Biochemist: The target is the bacterial large ribosomal subunit protein bL21: MYAIIKTGGKQYRVSVGDKLKVETLAVEAGAQVTLTEVLAVSGEEGLKVGNPTIEGATVTATVLSHGRGEKVRIFKFRRRKHSMKSAGHRQNYTELKIEAIAA

The starting minibinder is: PEYEAGHSRAAFARLMAELERMAARVRDRRLAAQFRRILAMIRRTAGDSYEMQETYFVIMLLMREYLEEKLRAQ

Structure prediction before any mutation:
């Protein structure tokens, strides 16, 4: 079972137990967050897709840490001018652990 | 597992056509009907907006992964 979530303008495929780095959230480490922008969920009954979000669907996660991270991957064919700004390339992030997917 | 976004109208159309062909090959008729309904919804709501197309492109990539697995299993 997995879900597609949107946070910080980006989309992520997640399963319960996953750890992932997302755009910084204003939530202290150790606290739990509920992510409500759930775009799709895959489960035993098939794939559920929102329009564009699934009403009532949530992903619960624990904030593990905040950091200032490594080089962010940049799409050169779309973001060519932005790659010229590599000097300020490091990005702040929040690391999450996915606790539950409720659809 | 971050999905990449920001794709051309042509790439969107090609992926939509690919998903339609894949859904037609699914033997499970309930699943095939479900995917046809989802694709019809996407076609109606994606419109001409780049933002809507980008959002649905990510979802369509997920749908392709799902269908690939189902087709391999049948």
């Amino acid at each position: 079972m997995y879900a597609i979530i949107k946070t910080g303008g980006k989309q992520y495929r997640v399963s319960v137990g996953d750890k992932l780095k997302v755009e910084t959230l204003a939530v202290e480490a150790g606290a739990q967050v509920t992510l409500t922008e759930v775009l799709a969920v895959s489960g035993e009954e098939g794939l559920k897709v929102g329009n564009p979000t699934i009403e009532g669907a949530t992903v619960t996660a624990t904030v593990l840490s905040h950091g200032r991270g490594e080089k962010v991957r940049i799409f050169k064919f779309r973001r060519r001018k932005h790659s010229m700004k590599s000097a300020g390339h490091r990005q702040n992030y929040t690391e999450l652990k996915i606790e539950a997917i409720a659809a | 597992p971050e999905y990449e976004a920001g794709h051309s109208r042509a790439a969107f159309a090609r992926l939509m056509a690919e998903l339609e062909r894949m859904a037609a090959r699914v033997r499970d008729r309930r699943l095939a009907a479900q995917f046809r309904r989802i694709l019809a919804m996407i076609r109606r709501t994606a419109g001409d907006s780049y933002e809507m197309q980008e959002t649905y492109f990510v979802i369509m990539l997920l749908m392709r992964e799902y269908l690939e697995e189902k087709l391999r299993a049948q």

Structural biologist: All the structures and effects discussed here come from computation, not from experimental measurement.

Biochemist: What does V58S, in the binder's third helix, do?

Structural biologist: The predicted effect is strongly positive, and this variant becomes the parent. Valine only rests against target Q11, whereas serine hydrogen-bonds to it, and the backbone of binder T55 now does too. A small hydroxyl probably suits the glutamine's polar amide better, outweighing a lost hydrogen bond between binder Y56 and target N51.

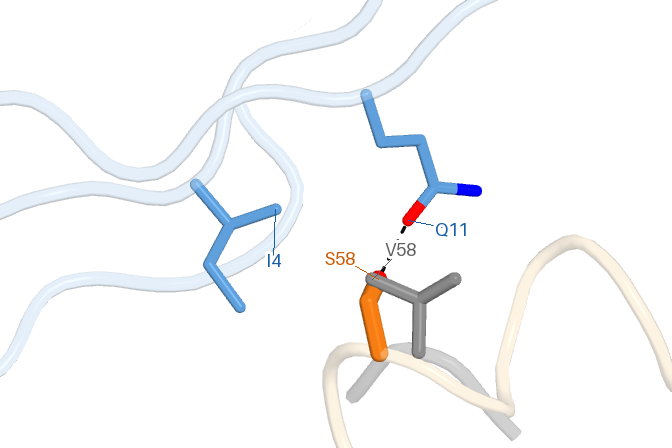
V58S beside target I4 and Q11, with the old side chain gray, the new one orange and target residues blue. Here and below, any dashes link polar atoms that lie close in one sampled model; the description keeps to bonds found in a majority of the models.

Biochemist: And E2D, in the binder's N-terminal loop?

Structural biologist: It is predicted to bind worse. Glutamate lies against target K10 and Y12 and forms a salt bridge with the lysine. Aspartate has the same charge but holds no steady contact, perhaps because it is too short. Neighboring binder Y3 also loses its backbone hydrogen bond to target Q11.

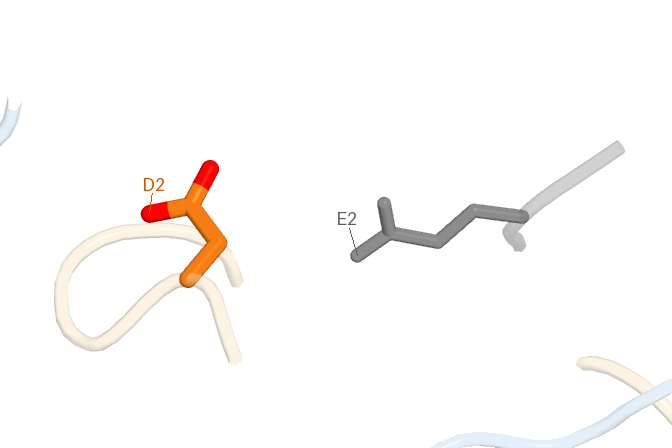
E2D, with the old binder superimposed on the new pose.

Biochemist: What about I59E, in the third helix?

Structural biologist: The predicted effect is strongly negative. Isoleucine sits against target L39 and V49, both hydrophobic strand residues. With glutamate, the binder cannot be placed reliably, so its contacts are unknown, but burying a charge on that patch is likely to be costly.

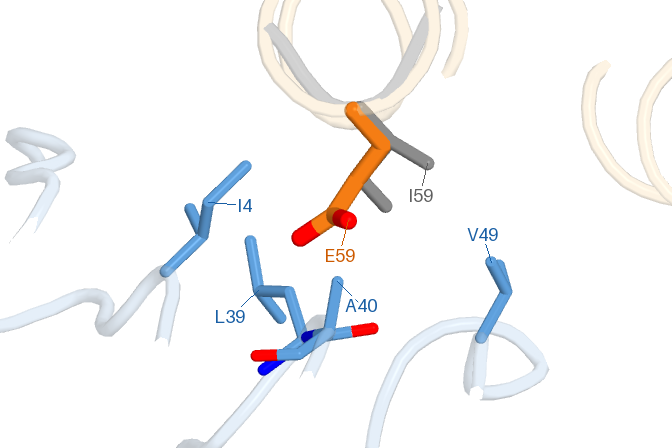
I59E superimposed on the parent's pose, with target I4, L39, A40 and V49.

Biochemist: How does Y56W, a turn earlier, fare?

Structural biologist: This variant is predicted to bind far worse. Either ring lies against target P52, but binder E2 loses its contacts with target K10 and Y12. The bulkier indole may shift how the binder sits, though the local contacts don't explain the drop.

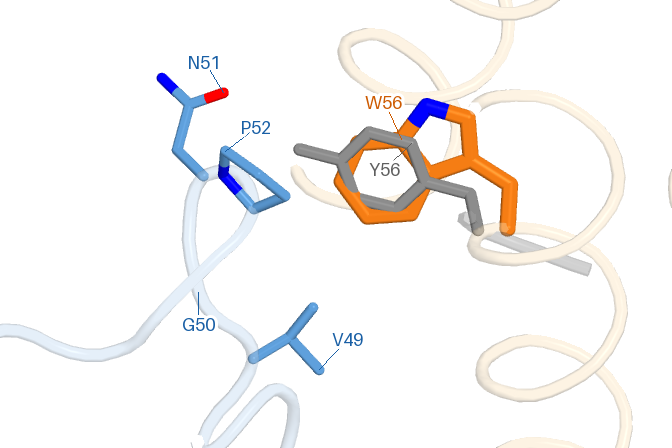
Y56W with target V49, G50, N51 and P52.

Biochemist: What happens with L62Q, on the same helix?

Structural biologist: Its predicted effect is negative. Leucine touches target Y2, I4 and L47. Glutamine keeps I4 and hydrogen-bonds to target Y2 and R13, but gives up L47. The new polar bonds apparently don't repay the loss of hydrophobic contact.

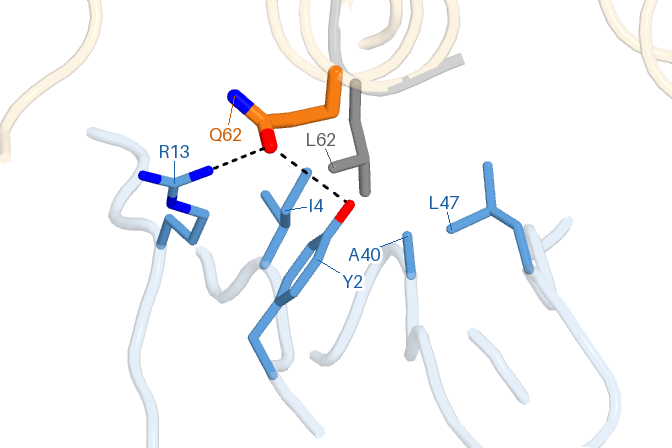
L62Q among target Y2, I4, R13, A40 and L47.

Biochemist: And M63E, next door?

Structural biologist: Predicted binding is far worse. Methionine only grazes target L47, while glutamate forms a hydrogen bond to target Y2 and a salt bridge with R13, with the binder docked differently. Attractive individual contacts can belong to a poorer overall arrangement.

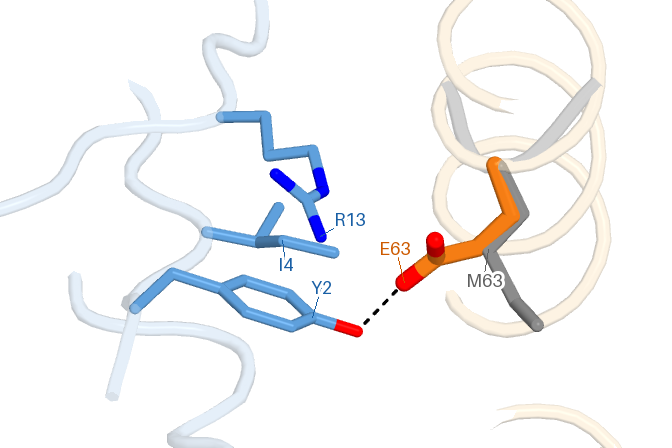
M63E with target Y2, I4 and R13, the old binder superimposed on the new pose.

Biochemist: What does I59V do?

Structural biologist: It is predicted to bind better, and it joins V58S in the parent. Valine keeps the contacts with target L39 and V49 and adds A40, while binder T55 now reaches L39. Staying hydrophobic with one carbon fewer may let the helix settle closer to the strands.

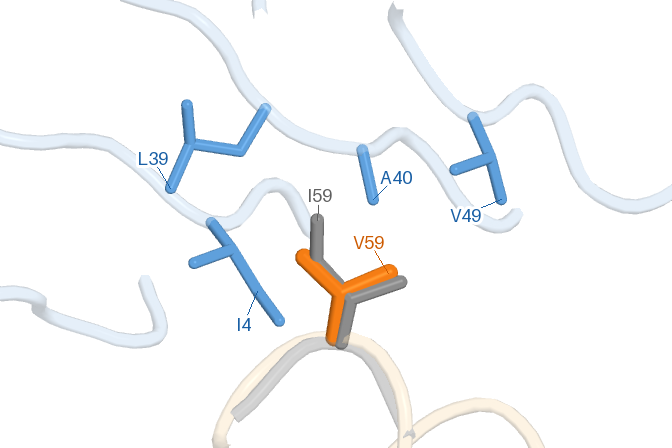
I59V with target I4, L39, A40 and V49.

Biochemist: How about L67I, farther along the third helix?

Structural biologist: The predicted effect is positive, so this change is carried forward too. Neither side chain touches the target steadily, which suggests an indirect cause. On the binder's second helix, R30 gains a hydrogen bond to the backbone of target E45, Q34 meets target G46, and I38 meets target L47. The third helix meanwhile gives up some contact with target L39 and L47.

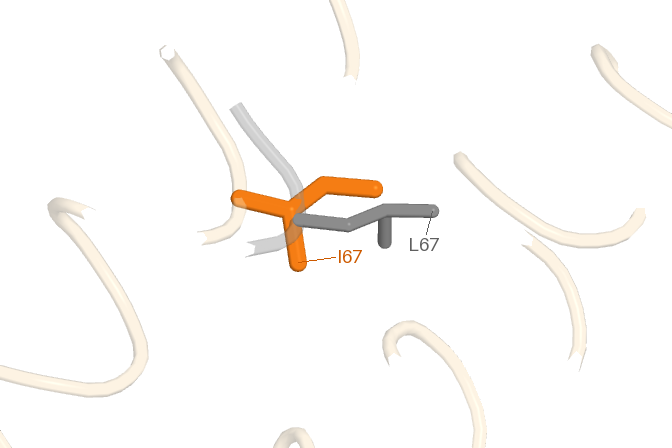
L67I, with no target residue near enough to draw.

Biochemist: And E4A, in the N-terminal loop?

Structural biologist: Predicted binding is about the same, and the parent stays. Neither residue has a stable partner on the target. Binder P1 loses its backbone hydrogen bond to target R13, while binder V59 regains target L39.

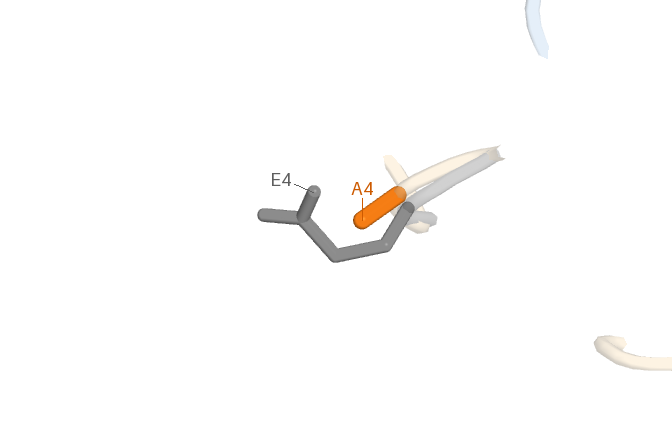
E4A, with no target residue within drawing range.

Biochemist: What comes of Y66R, in the third helix?

Structural biologist: The predicted effect is neutral, so tyrosine is retained. It lies along target S42, G46 and L47 and hydrogen-bonds to the backbone of G43 and G46. Arginine instead bonds to target Y2, near the like charge of target R13. The second helix loses contacts as the third gains others, but why so large an exchange comes out even is unclear.

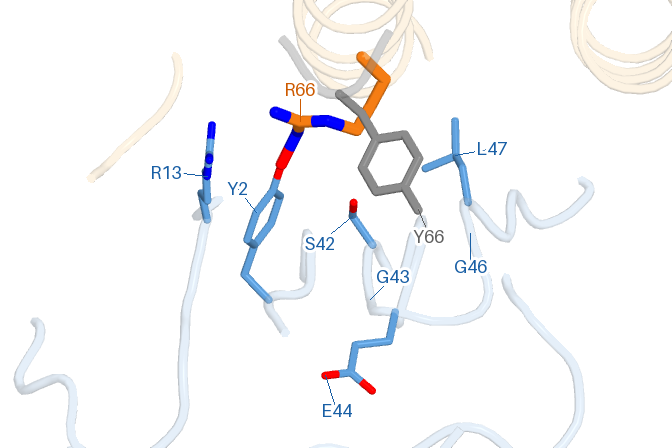
Y66R with target Y2, R13, S42, G43, E44, G46 and L47.

Biochemist: And T55R, earlier in that helix?

Structural biologist: That variant is predicted to bind far worse. The backbone hydrogen bond to target Q11 survives, and arginine reaches target P52, but its positive charge comes close to target K6. Binder M52 and Y56 lose P52, and binder I42 loses target V49. Both repulsion and crowding may contribute.

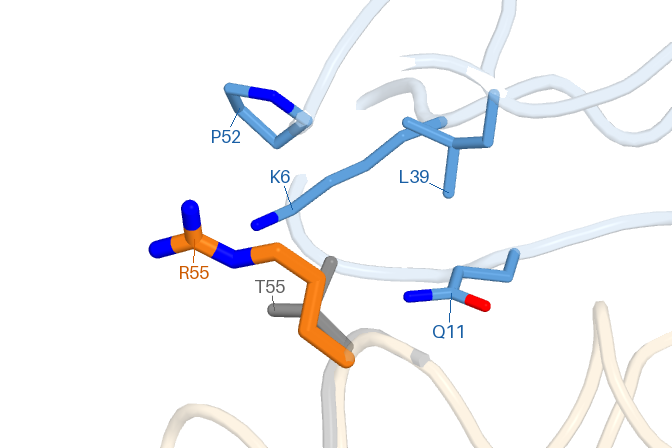
T55R with target K6, Q11, L39 and P52.

Biochemist: What does M60L, mid-helix, do?

Structural biologist: It leaves predicted binding essentially unchanged and isn't kept. Neither methionine nor leucine makes lasting contact with the target, which may be why this hydrophobic swap is tolerated.

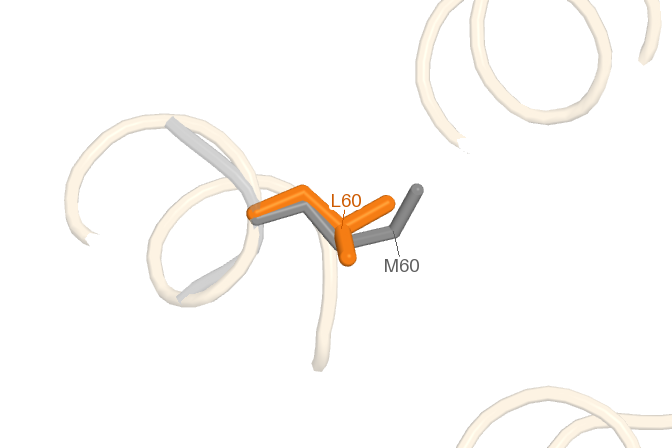
M60L, with no target residue close enough to show.

Biochemist: How does I38T, in the second helix, fare?

Structural biologist: The predicted effect is negative. Isoleucine spans target L47 and V49, whereas threonine reaches only V49. Binder F35 also loses L47, and binder R30 its bond to target E45. Despite some gains on the third helix, the smaller, more polar residue seems to cover this hydrophobic patch less well.

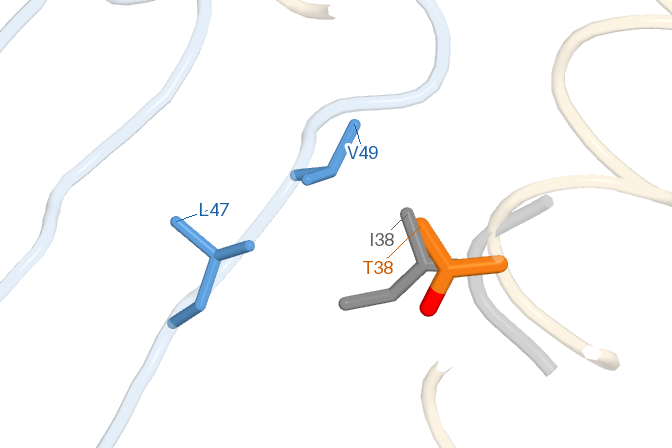
I38T with target L47 and V49.

Biochemist: What about Y56R?

Structural biologist: It is predicted to bind far worse. In this parent, tyrosine hydrogen-bonds to the backbone of target G50 and leans on P52. Arginine keeps that bond and adds one to target N51, but leaves P52, and binder P1 loses its bond to target R13. Taken with tryptophan, this suggests that the site favors a ring of tyrosine's size.

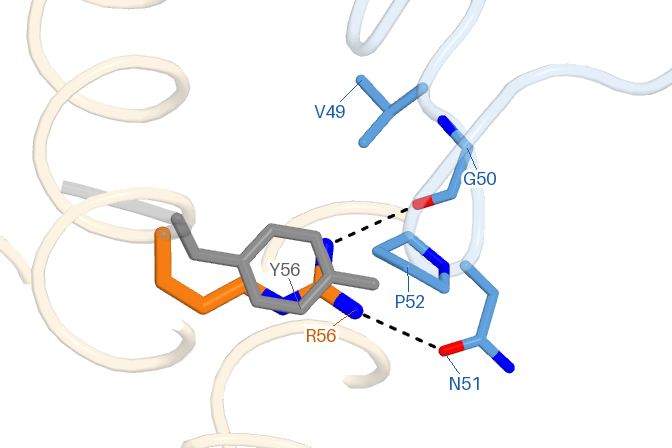
Y56R with target V49, G50, N51 and P52.

Biochemist: And T55F?

Structural biologist: Here the predicted effect is negative. Phenylalanine preserves threonine's backbone bond to target Q11 and adds contact with L39 and P52. As with arginine, though, binder M52 and Y56 lose P52, and binder I42 loses target V49. Since this side chain is uncharged, bulk alone probably displaces its neighbors.

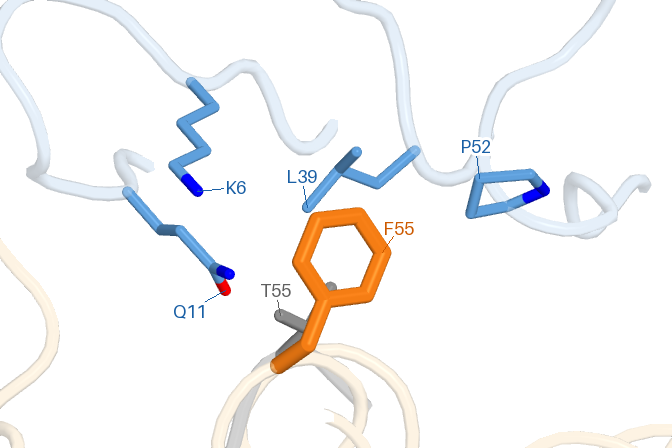
T55F with target K6, Q11, L39 and P52.

Biochemist: What happens with Y3V, in the N-terminal loop?

Structural biologist: The predicted effect is roughly neutral, and the parent stands. Valine gives up tyrosine's contacts with target I4 and R13, yet still touches Q11 and Y12 and keeps the backbone hydrogen bond to Q11. That main-chain pairing may matter more than the ring.

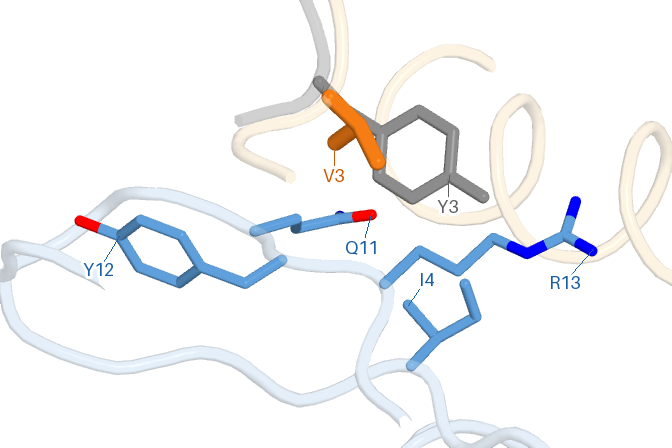
Y3V with target I4, Q11, Y12 and R13.

Biochemist: Which design ranks best overall?

Structural biologist: V58S/I59V/L67I, which has a confidently modelled interface and is predicted to bind far better than the start: PEYEAGHSRAAFARLMAELERMAARVRDRRLAAQFRRILAMIRRTAGDSYEMQETYFSVMLLMREYIEEKLRAQ

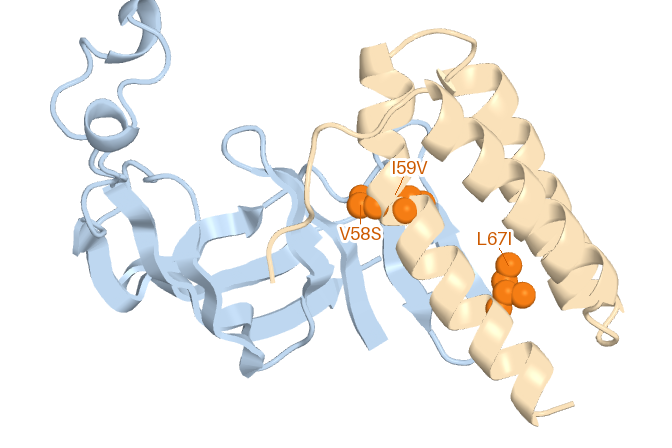
The whole final complex, with the target pale blue, the binder pale orange and the V58S/I59V/L67I side chains as orange spheres.

Biochemist: So what does this target want from a binder?

Structural biologist: The predictions favor a hydrophobic center, with binder I38, V59 and L62 covering target I4, A40, L47 and V49. Beside it they favor a small hydrogen-bonding residue at binder position 58 for target Q11, a compact one at 55, and tyrosine at 56 against target P52. The binder's N-terminal loop pairs with the backbone of target Q11 and R13, with glutamate at position 2 reaching target K10. Isoleucine at binder position 67 appears to help indirectly, while positions 3, 4, 60 and 66 tolerate the changes tried.

They disfavor negative charge at binder positions 59 and 63, polar replacements at 38 and 62, a shorter acid at 2, bulk at 55, and tryptophan or arginine at 56. An added hydrogen bond or salt bridge is not expected to help if it costs the hydrophobic fit.